# Designing a minibinder for a Salarchaeum heavy metal transporter

The target was a heavy metal transporter from Salarchaeum, possibly a single domain of it.

Target sequence: MPTTLSVSDLTCDGCEEIVHDALADVSGVESVDISREENEAVVEGDADHDRLLRAVDYAGYEGDIQE

Starting binder sequence: SNNLSPADERIKRKQKRLIDEFERRSERIVEKIKQKPPEAVQYGITLQKQLDHLRRVLASNDVERMIIAVEAARKAQDRIARRVDEAQ

Predicted structure:
């Protein structure tokens, strides 16, 4: 099942690209779909949730795992 | 590309100054990263990607896009600066 993260302040295309690439580089991630409108990232694969959150942190954003 | 009004040209010049300032501050943050645990290098990678994007947007002459991108990059840079300072 995919993992959905909320990611705050996705206000520009560069923001999407940066968060997308940060999440895509995490081990176990197969794909990432960013929605600026929803402030969400949908992550396919079996990546560790703490590593996903750290990737968002390193990108300069704030993330949280949604149920 | 040559369709910038005088008002838009003034906006672009201001955004260019802000991007140049972003670059200088990013360099100072990167110097601090050198004294932090190895994983902090990821912050520096982000700062470079932000700068690359800002330079592309500046070249596009889309001044609304410039304002939004610069504002977003500066907020992310502020967060990164604090996280680098706190890294152990």

All structures and all gains or losses in binding described here were computed, and none was checked by experiment.

## Step 1: Q42D

The starting design served as the first reference, the design to beat. Its Q42, on helix 2, rested against target Y58. Q42D ranked far worse. No reliable pose emerged, perhaps because a short, charged side chain is a poor partner for an aromatic ring beside the target's acidic D57.

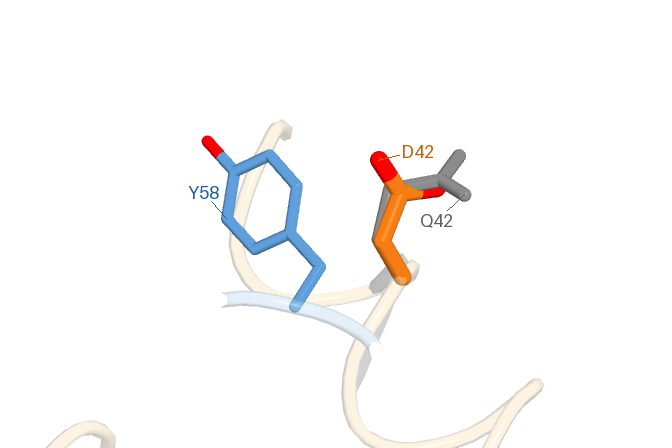
Q42D near target Y58, overlaid on the earlier pose, with the old side chain gray, the new one orange and target residues blue. Dashes in these pictures mark polar contacts in a single prediction; only those that persist from model to model count as bonds in the text.

## Step 2: E39Y + R79Y

Binder E39, on helix 2, only grazed target Y58. R79, on helix 3, formed a salt bridge with target D9, lay against G60 and hydrogen-bonded to its backbone. The pair underperformed badly in silico, and the complex could not be modelled with confidence. Losing the arginine's charge was a plausible cause, although the two changes were not separated.

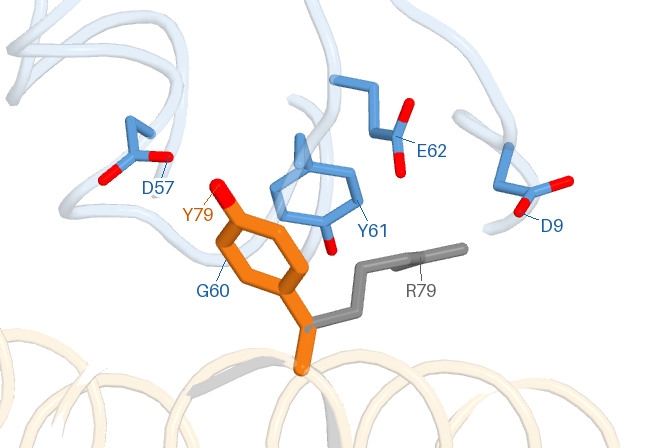
R79Y overlaid on the earlier pose, with target D9, D57, G60, Y61 and E62.

## Step 3: E39F + Q50D

This step combined another change at the peripheral E39 with one at Q50, which packed from helix 2 against target I18. The variant was far inferior by the score. Neither new residue kept a steady contact, and the binder shifted, losing the contacts of H53, R56 and R65 with target G14, E17 and D13, respectively. A carboxylate beside the nonpolar I18 may have been costly, but F39 could also have contributed.

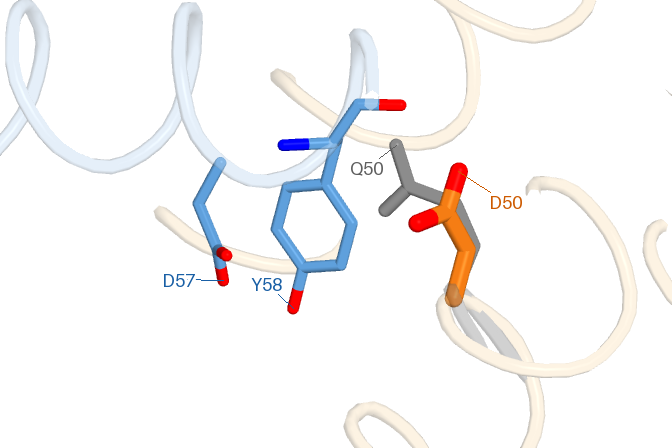
Q50D with target D57 and Y58, the two designs superimposed.

## Step 4: I80A

Binder I80, on helix 3, covered G60 in a target loop. I80A was predicted to be strongly deleterious. The binder adopted a different pose, in which A80 made no lasting contact. Glycine has no side chain to offer, so the binder probably needed the bulk of isoleucine to reach the backbone there.

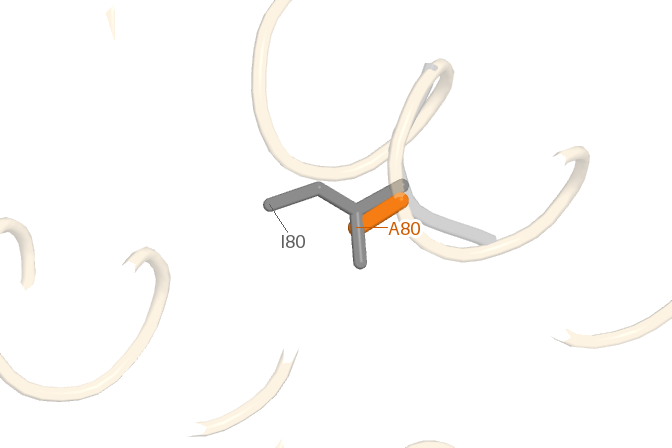
I80A with the two designs superimposed and only the binder drawn.

## Step 5: Y43W

On helix 2, binder Y43 hydrogen-bonded to target D57 and packed against Y58. With tryptophan in its place, the design ranked much lower. The pose changed, and W43 had no stable partner on the target. The larger indole, which lacks the tyrosine hydroxyl, apparently fitted this site poorly.

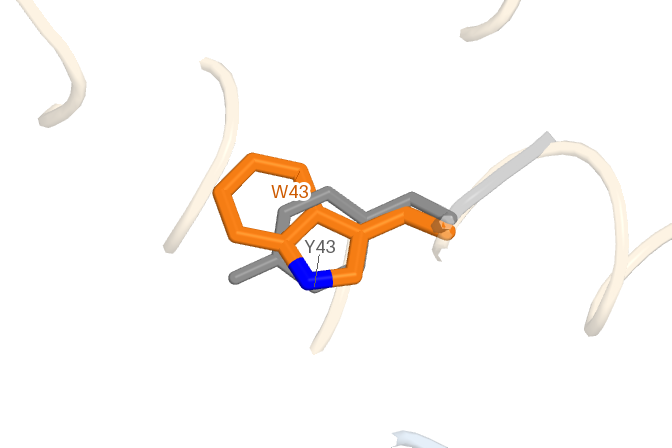
Y43W with the two designs superimposed and only the binder drawn.

## Step 6: Q50H + E71R

Binder Q50 touched target I18, whereas E71, on helix 3, had no steady contact. The double change outperformed the starting design in silico and became the reference.

H50 kept the I18 contact, reached target Y61 and hydrogen-bonded to the backbone of A59. An imidazole offers both a flat packing face and polar nitrogens, which plausibly suited this mixed surface. R71 made no steady contact either, but replacing a negative charge with a positive one could have helped near an acidic target, so neither change could take sole credit.

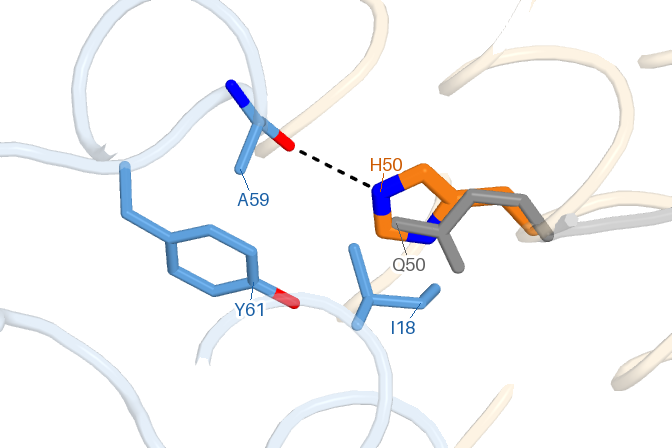
Q50H with target I18, A59 and Y61.

## Step 7: Y43K

In the new reference, binder Y43 still leaned on target Y58. Y43K ranked far worse. Lysine retained that contact, but R83, on helix 3, lost its hydrogen bonds to the backbone of target D57 and Y61. The tyrosine may have helped seat the binder so that R83 could reach those groups.

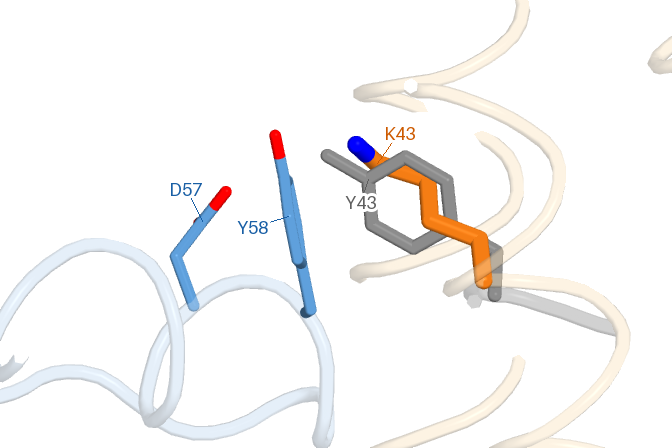
Y43K with target D57 and Y58.

## Step 8: Q42Y

Binder Q42 lay against target Y58. Replacing it with tyrosine was predicted to be neutral, and the reference was retained. Y42 packed on the same ring and found no further partner. Together with step 1, this suggested that the position could accept uncharged residues of different sizes without rewarding extra bulk.

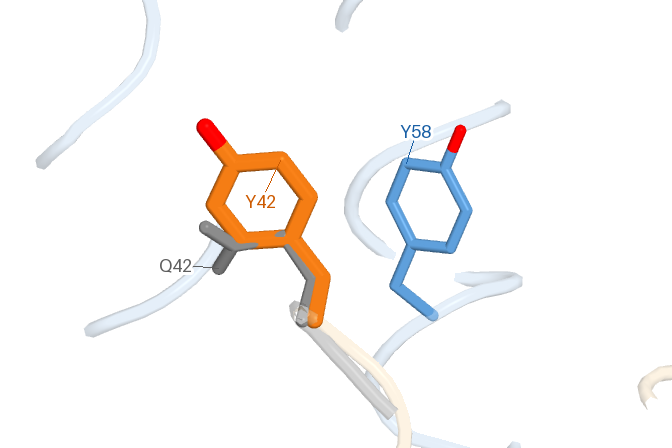
Q42Y with target Y58.

## Step 9: Y43W

Tryptophan again replaced the Y43 that packed on target Y58, this time in the binder carrying H50 and R71. The variant underperformed the reference by a wide margin. W43 touched Y58 and hydrogen-bonded to the backbone of target D57. However, H50 lost its packing on target Y61, and R83 lost the same backbone bonds as in step 7. A new local bond seemed to come at the expense of the wider fit.

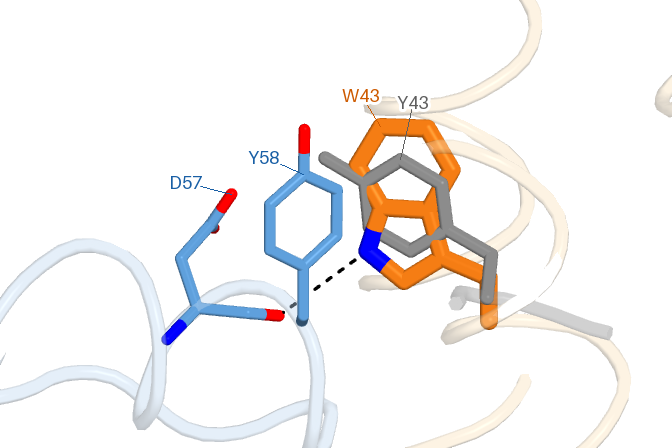
Y43W with target D57 and Y58.

## Step 10: R79H

Binder R79 now formed salt bridges with target D9 and E62, packed on G60 and Y61, and hydrogen-bonded to the G60 backbone. R79H was far inferior by the score and yielded no dependable pose. Histidine is shorter and mostly uncharged at neutral pH, so it probably could not engage the acidic residues on these loops.

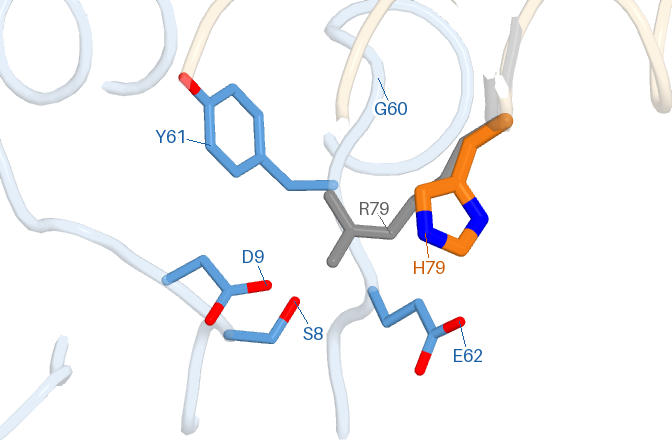
R79H overlaid on the earlier pose, with target S8, D9, G60, Y61 and E62.

## Step 11: A76Y

Binder A76, on helix 3, sat against target G60. The tyrosine variant ranked far lower, and its placement on the target was uncertain. Where a methyl group already reached the target backbone, an aromatic ring most likely had no room.

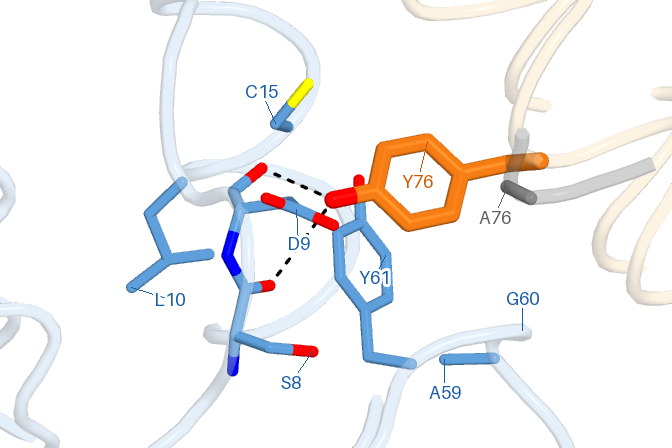
A76Y with target residues including D9, L10, A59, G60 and Y61.

## Step 12: Q42L + I68H

Binder Q42 contacted target Y58, while I68, on helix 3, packed on C12 in a target loop. Together the changes were predicted to be deleterious. L42 preserved the Y58 contact and R79 gained packing on target D9, but H68 no longer touched the target consistently. The loss of nonpolar packing on the cysteine was the likelier cause, although leucine was never tested alone.

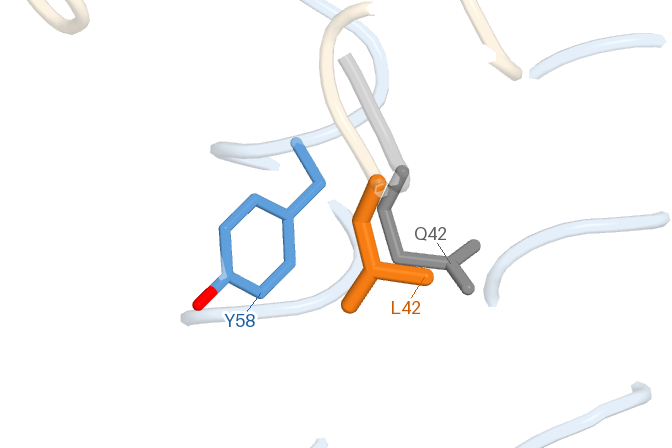
Q42L with target Y58.

## Step 13: H53N

Binder H53, on helix 2, lay against target G14, in the loop just before C15. H53N ranked better and was carried forward in the new reference. N53 packed on the same glycine, so the contacts did not explain the gain. The smaller amide may simply have fitted more comfortably against the backbone.

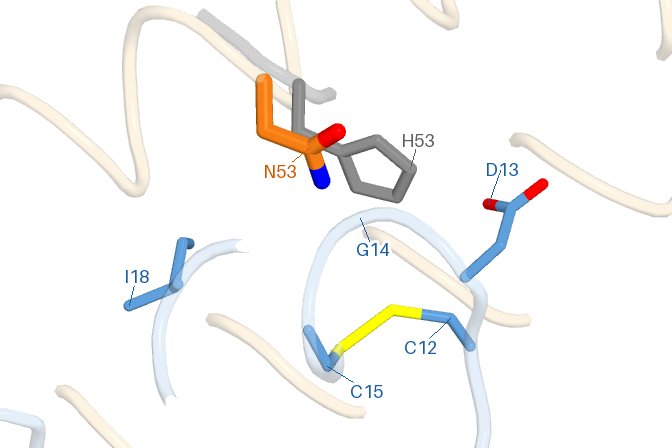
H53N with target C12, D13, G14, C15 and I18.

## Step 14: R79G

Binder R79 still linked target D9 and E62 and bonded to the G60 backbone. Removing its side chain was predicted to be highly deleterious.

G79 had no persistent contact. Binder H50 lost its hold on target A59 and Y61, and T46 lost its packing on Y58. New contacts from binder E39, K49 and K75 to target Y58, I18 and D9, respectively, did not compensate. As in step 10, the arginine appeared to anchor the pose, and glycine may also have weakened helix 3.

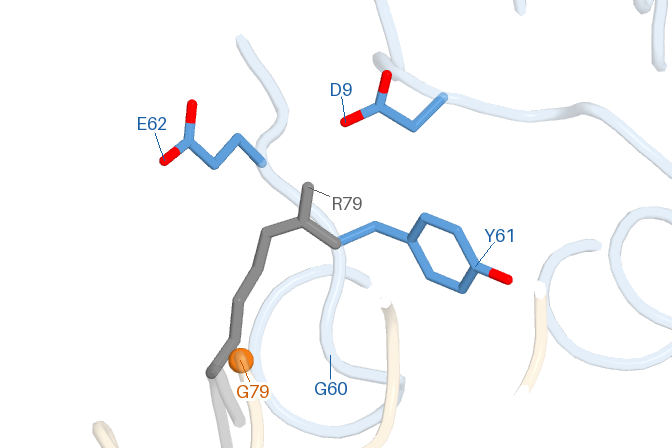
R79G with target D9, G60, Y61 and E62.

## Step 15: N53H + R56Q

Binder N53 packed on target G14, and R56, further along helix 2, formed a salt bridge with target E17. This pair ranked lower than the reference.

The restored H53 hydrogen-bonded to target D13 and the G14 backbone, and binder K49 gained packing on I18, while Q56 made no steady contact. Step 13 had already favored asparagine over histidine, so the reversal may have explained the decline, with the lost salt bridge an uncertain addition. More hydrogen bonds did not guarantee better predicted binding.

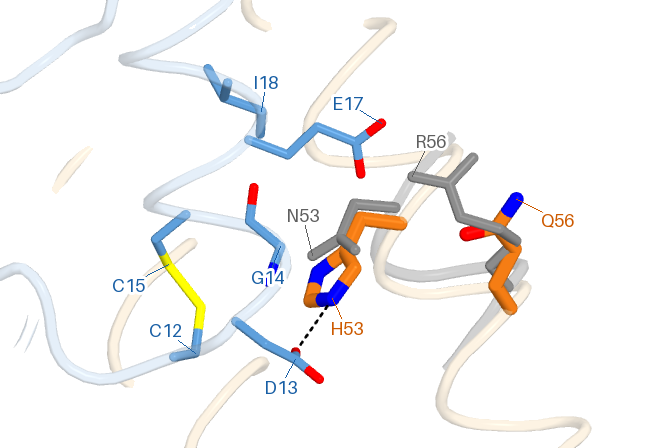
N53H + R56Q with target residues including D13, G14, E17 and I18.

## Step 16: T46F

Binder T46, on helix 2, packed on target Y58 and A59 and hydrogen-bonded to the Y58 backbone. T46F was superior by the score and became the reference.

F46 gave up the hydrogen bond but spanned I18, A22, Y58 and A59, a largely nonpolar patch across the target's two helices. Binder K49 gained a salt bridge with target D21, N53 bonded to the D13 backbone, and R65 packed on D13. Meanwhile, target D57 lost its hydrogen bond with Y43 and its salt bridge with R83. Broader hydrophobic burial and the new polar contacts presumably outweighed these losses.

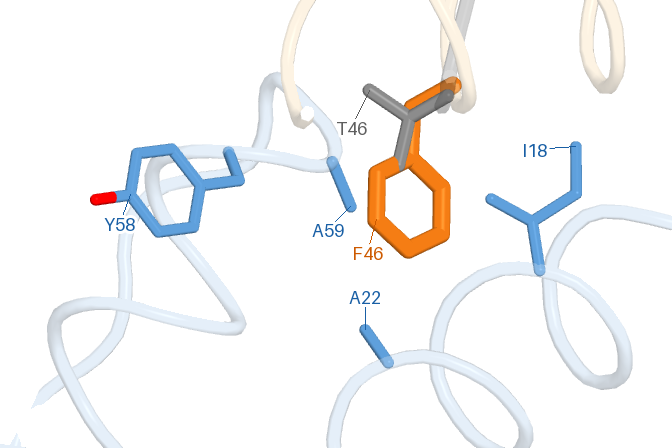
T46F with target I18, A22, Y58 and A59.

## Step 17: R56M + R65K

Binder R56 and R65, the latter on helix 3, both formed salt bridges with target D13 in this reference, and R65 also packed against it. The variant ranked about the same and was not adopted.

M56 had no steady contact, and K65 only brushed D13. Also lost were the bridge from binder K49 to D21, the bond from N53 to the D13 backbone and the packing of A72 on C12. These contacts apparently contributed little overall, perhaps because water competes well for polar groups at an interface edge.

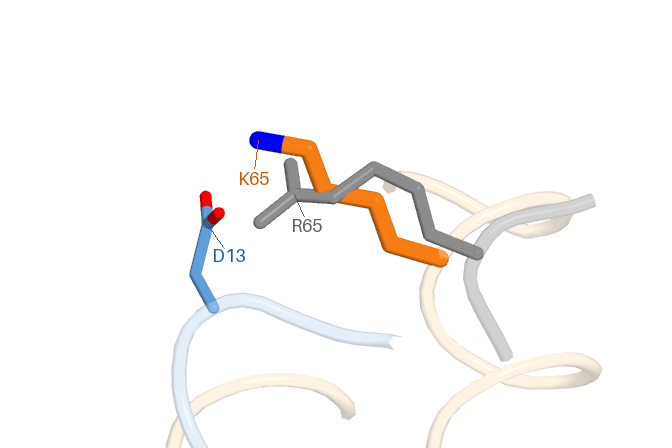
R65K with target D13.

## Step 18: F46N + R71E

Binder F46 covered target I18, A22, Y58 and A59, while R71 had no steady partner. The combination was predicted to be neutral, leaving the reference in place.

N46 packed on Y58 and A59 and restored the hydrogen bond to the Y58 backbone. Binder Y43 bonded to and packed on target D57, and K49 traded its D21 bridge for packing on I18. The N53 bond and R65 packing at D13 disappeared. Position 46 thus seemed to allow a polar solution as well as an aromatic one, although any effect of R71E could not be separated.

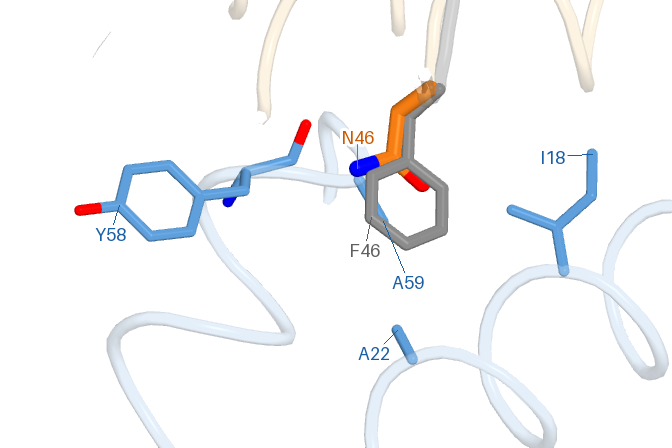
F46N with target I18, A22, Y58 and A59.

## The final design

The best design was the one from step 16, carrying T46F + Q50H + H53N + E71R. It far outperformed the starting design in silico, and its interface was predicted with confidence.

Final binder sequence: SNNLSPADERIKRKQKRLIDEFERRSERIVEKIKQKPPEAVQYGIFLQKHLDNLRRVLASNDVERMIIAVRAARKAQDRIARRVDEAQ

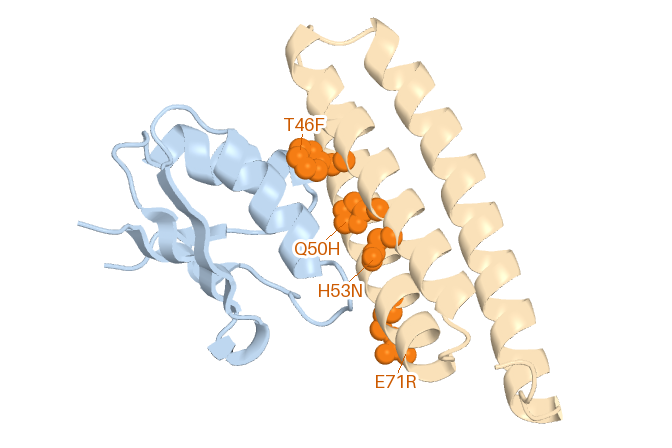
The whole final complex, with the target pale blue, the binder pale orange and the side chains that differ from the start shown as orange spheres.

## What the predictions favored for this target

The predictions favored a close fit of helix 3 around the target's G60 loop. This called for a long, positive arginine at binder position 79 to reach D9 and E62, a small residue at 76 and a bulky aliphatic one at 80. R83 bonded to the nearby backbone, and I68 supplied nonpolar packing on C12, though neither was changed alone.

On helix 2, they favored tyrosine at 43 against target Y58, and asparagine over histidine at 53 against G14. Histidine at 50, introduced together with R71, joined target I18 to A59 and Y61. Phenylalanine at 46 improved on threonine, while asparagine, tested with R71E, did about as well as phenylalanine. Position 42 accepted glutamine or tyrosine, and the arginines facing target D13 could be replaced together with little predicted effect.

The changes to avoid were aspartate at 42 and probably at 50, lysine or tryptophan at 43, a large ring at 76, alanine at 80, and any of the tested replacements for R79.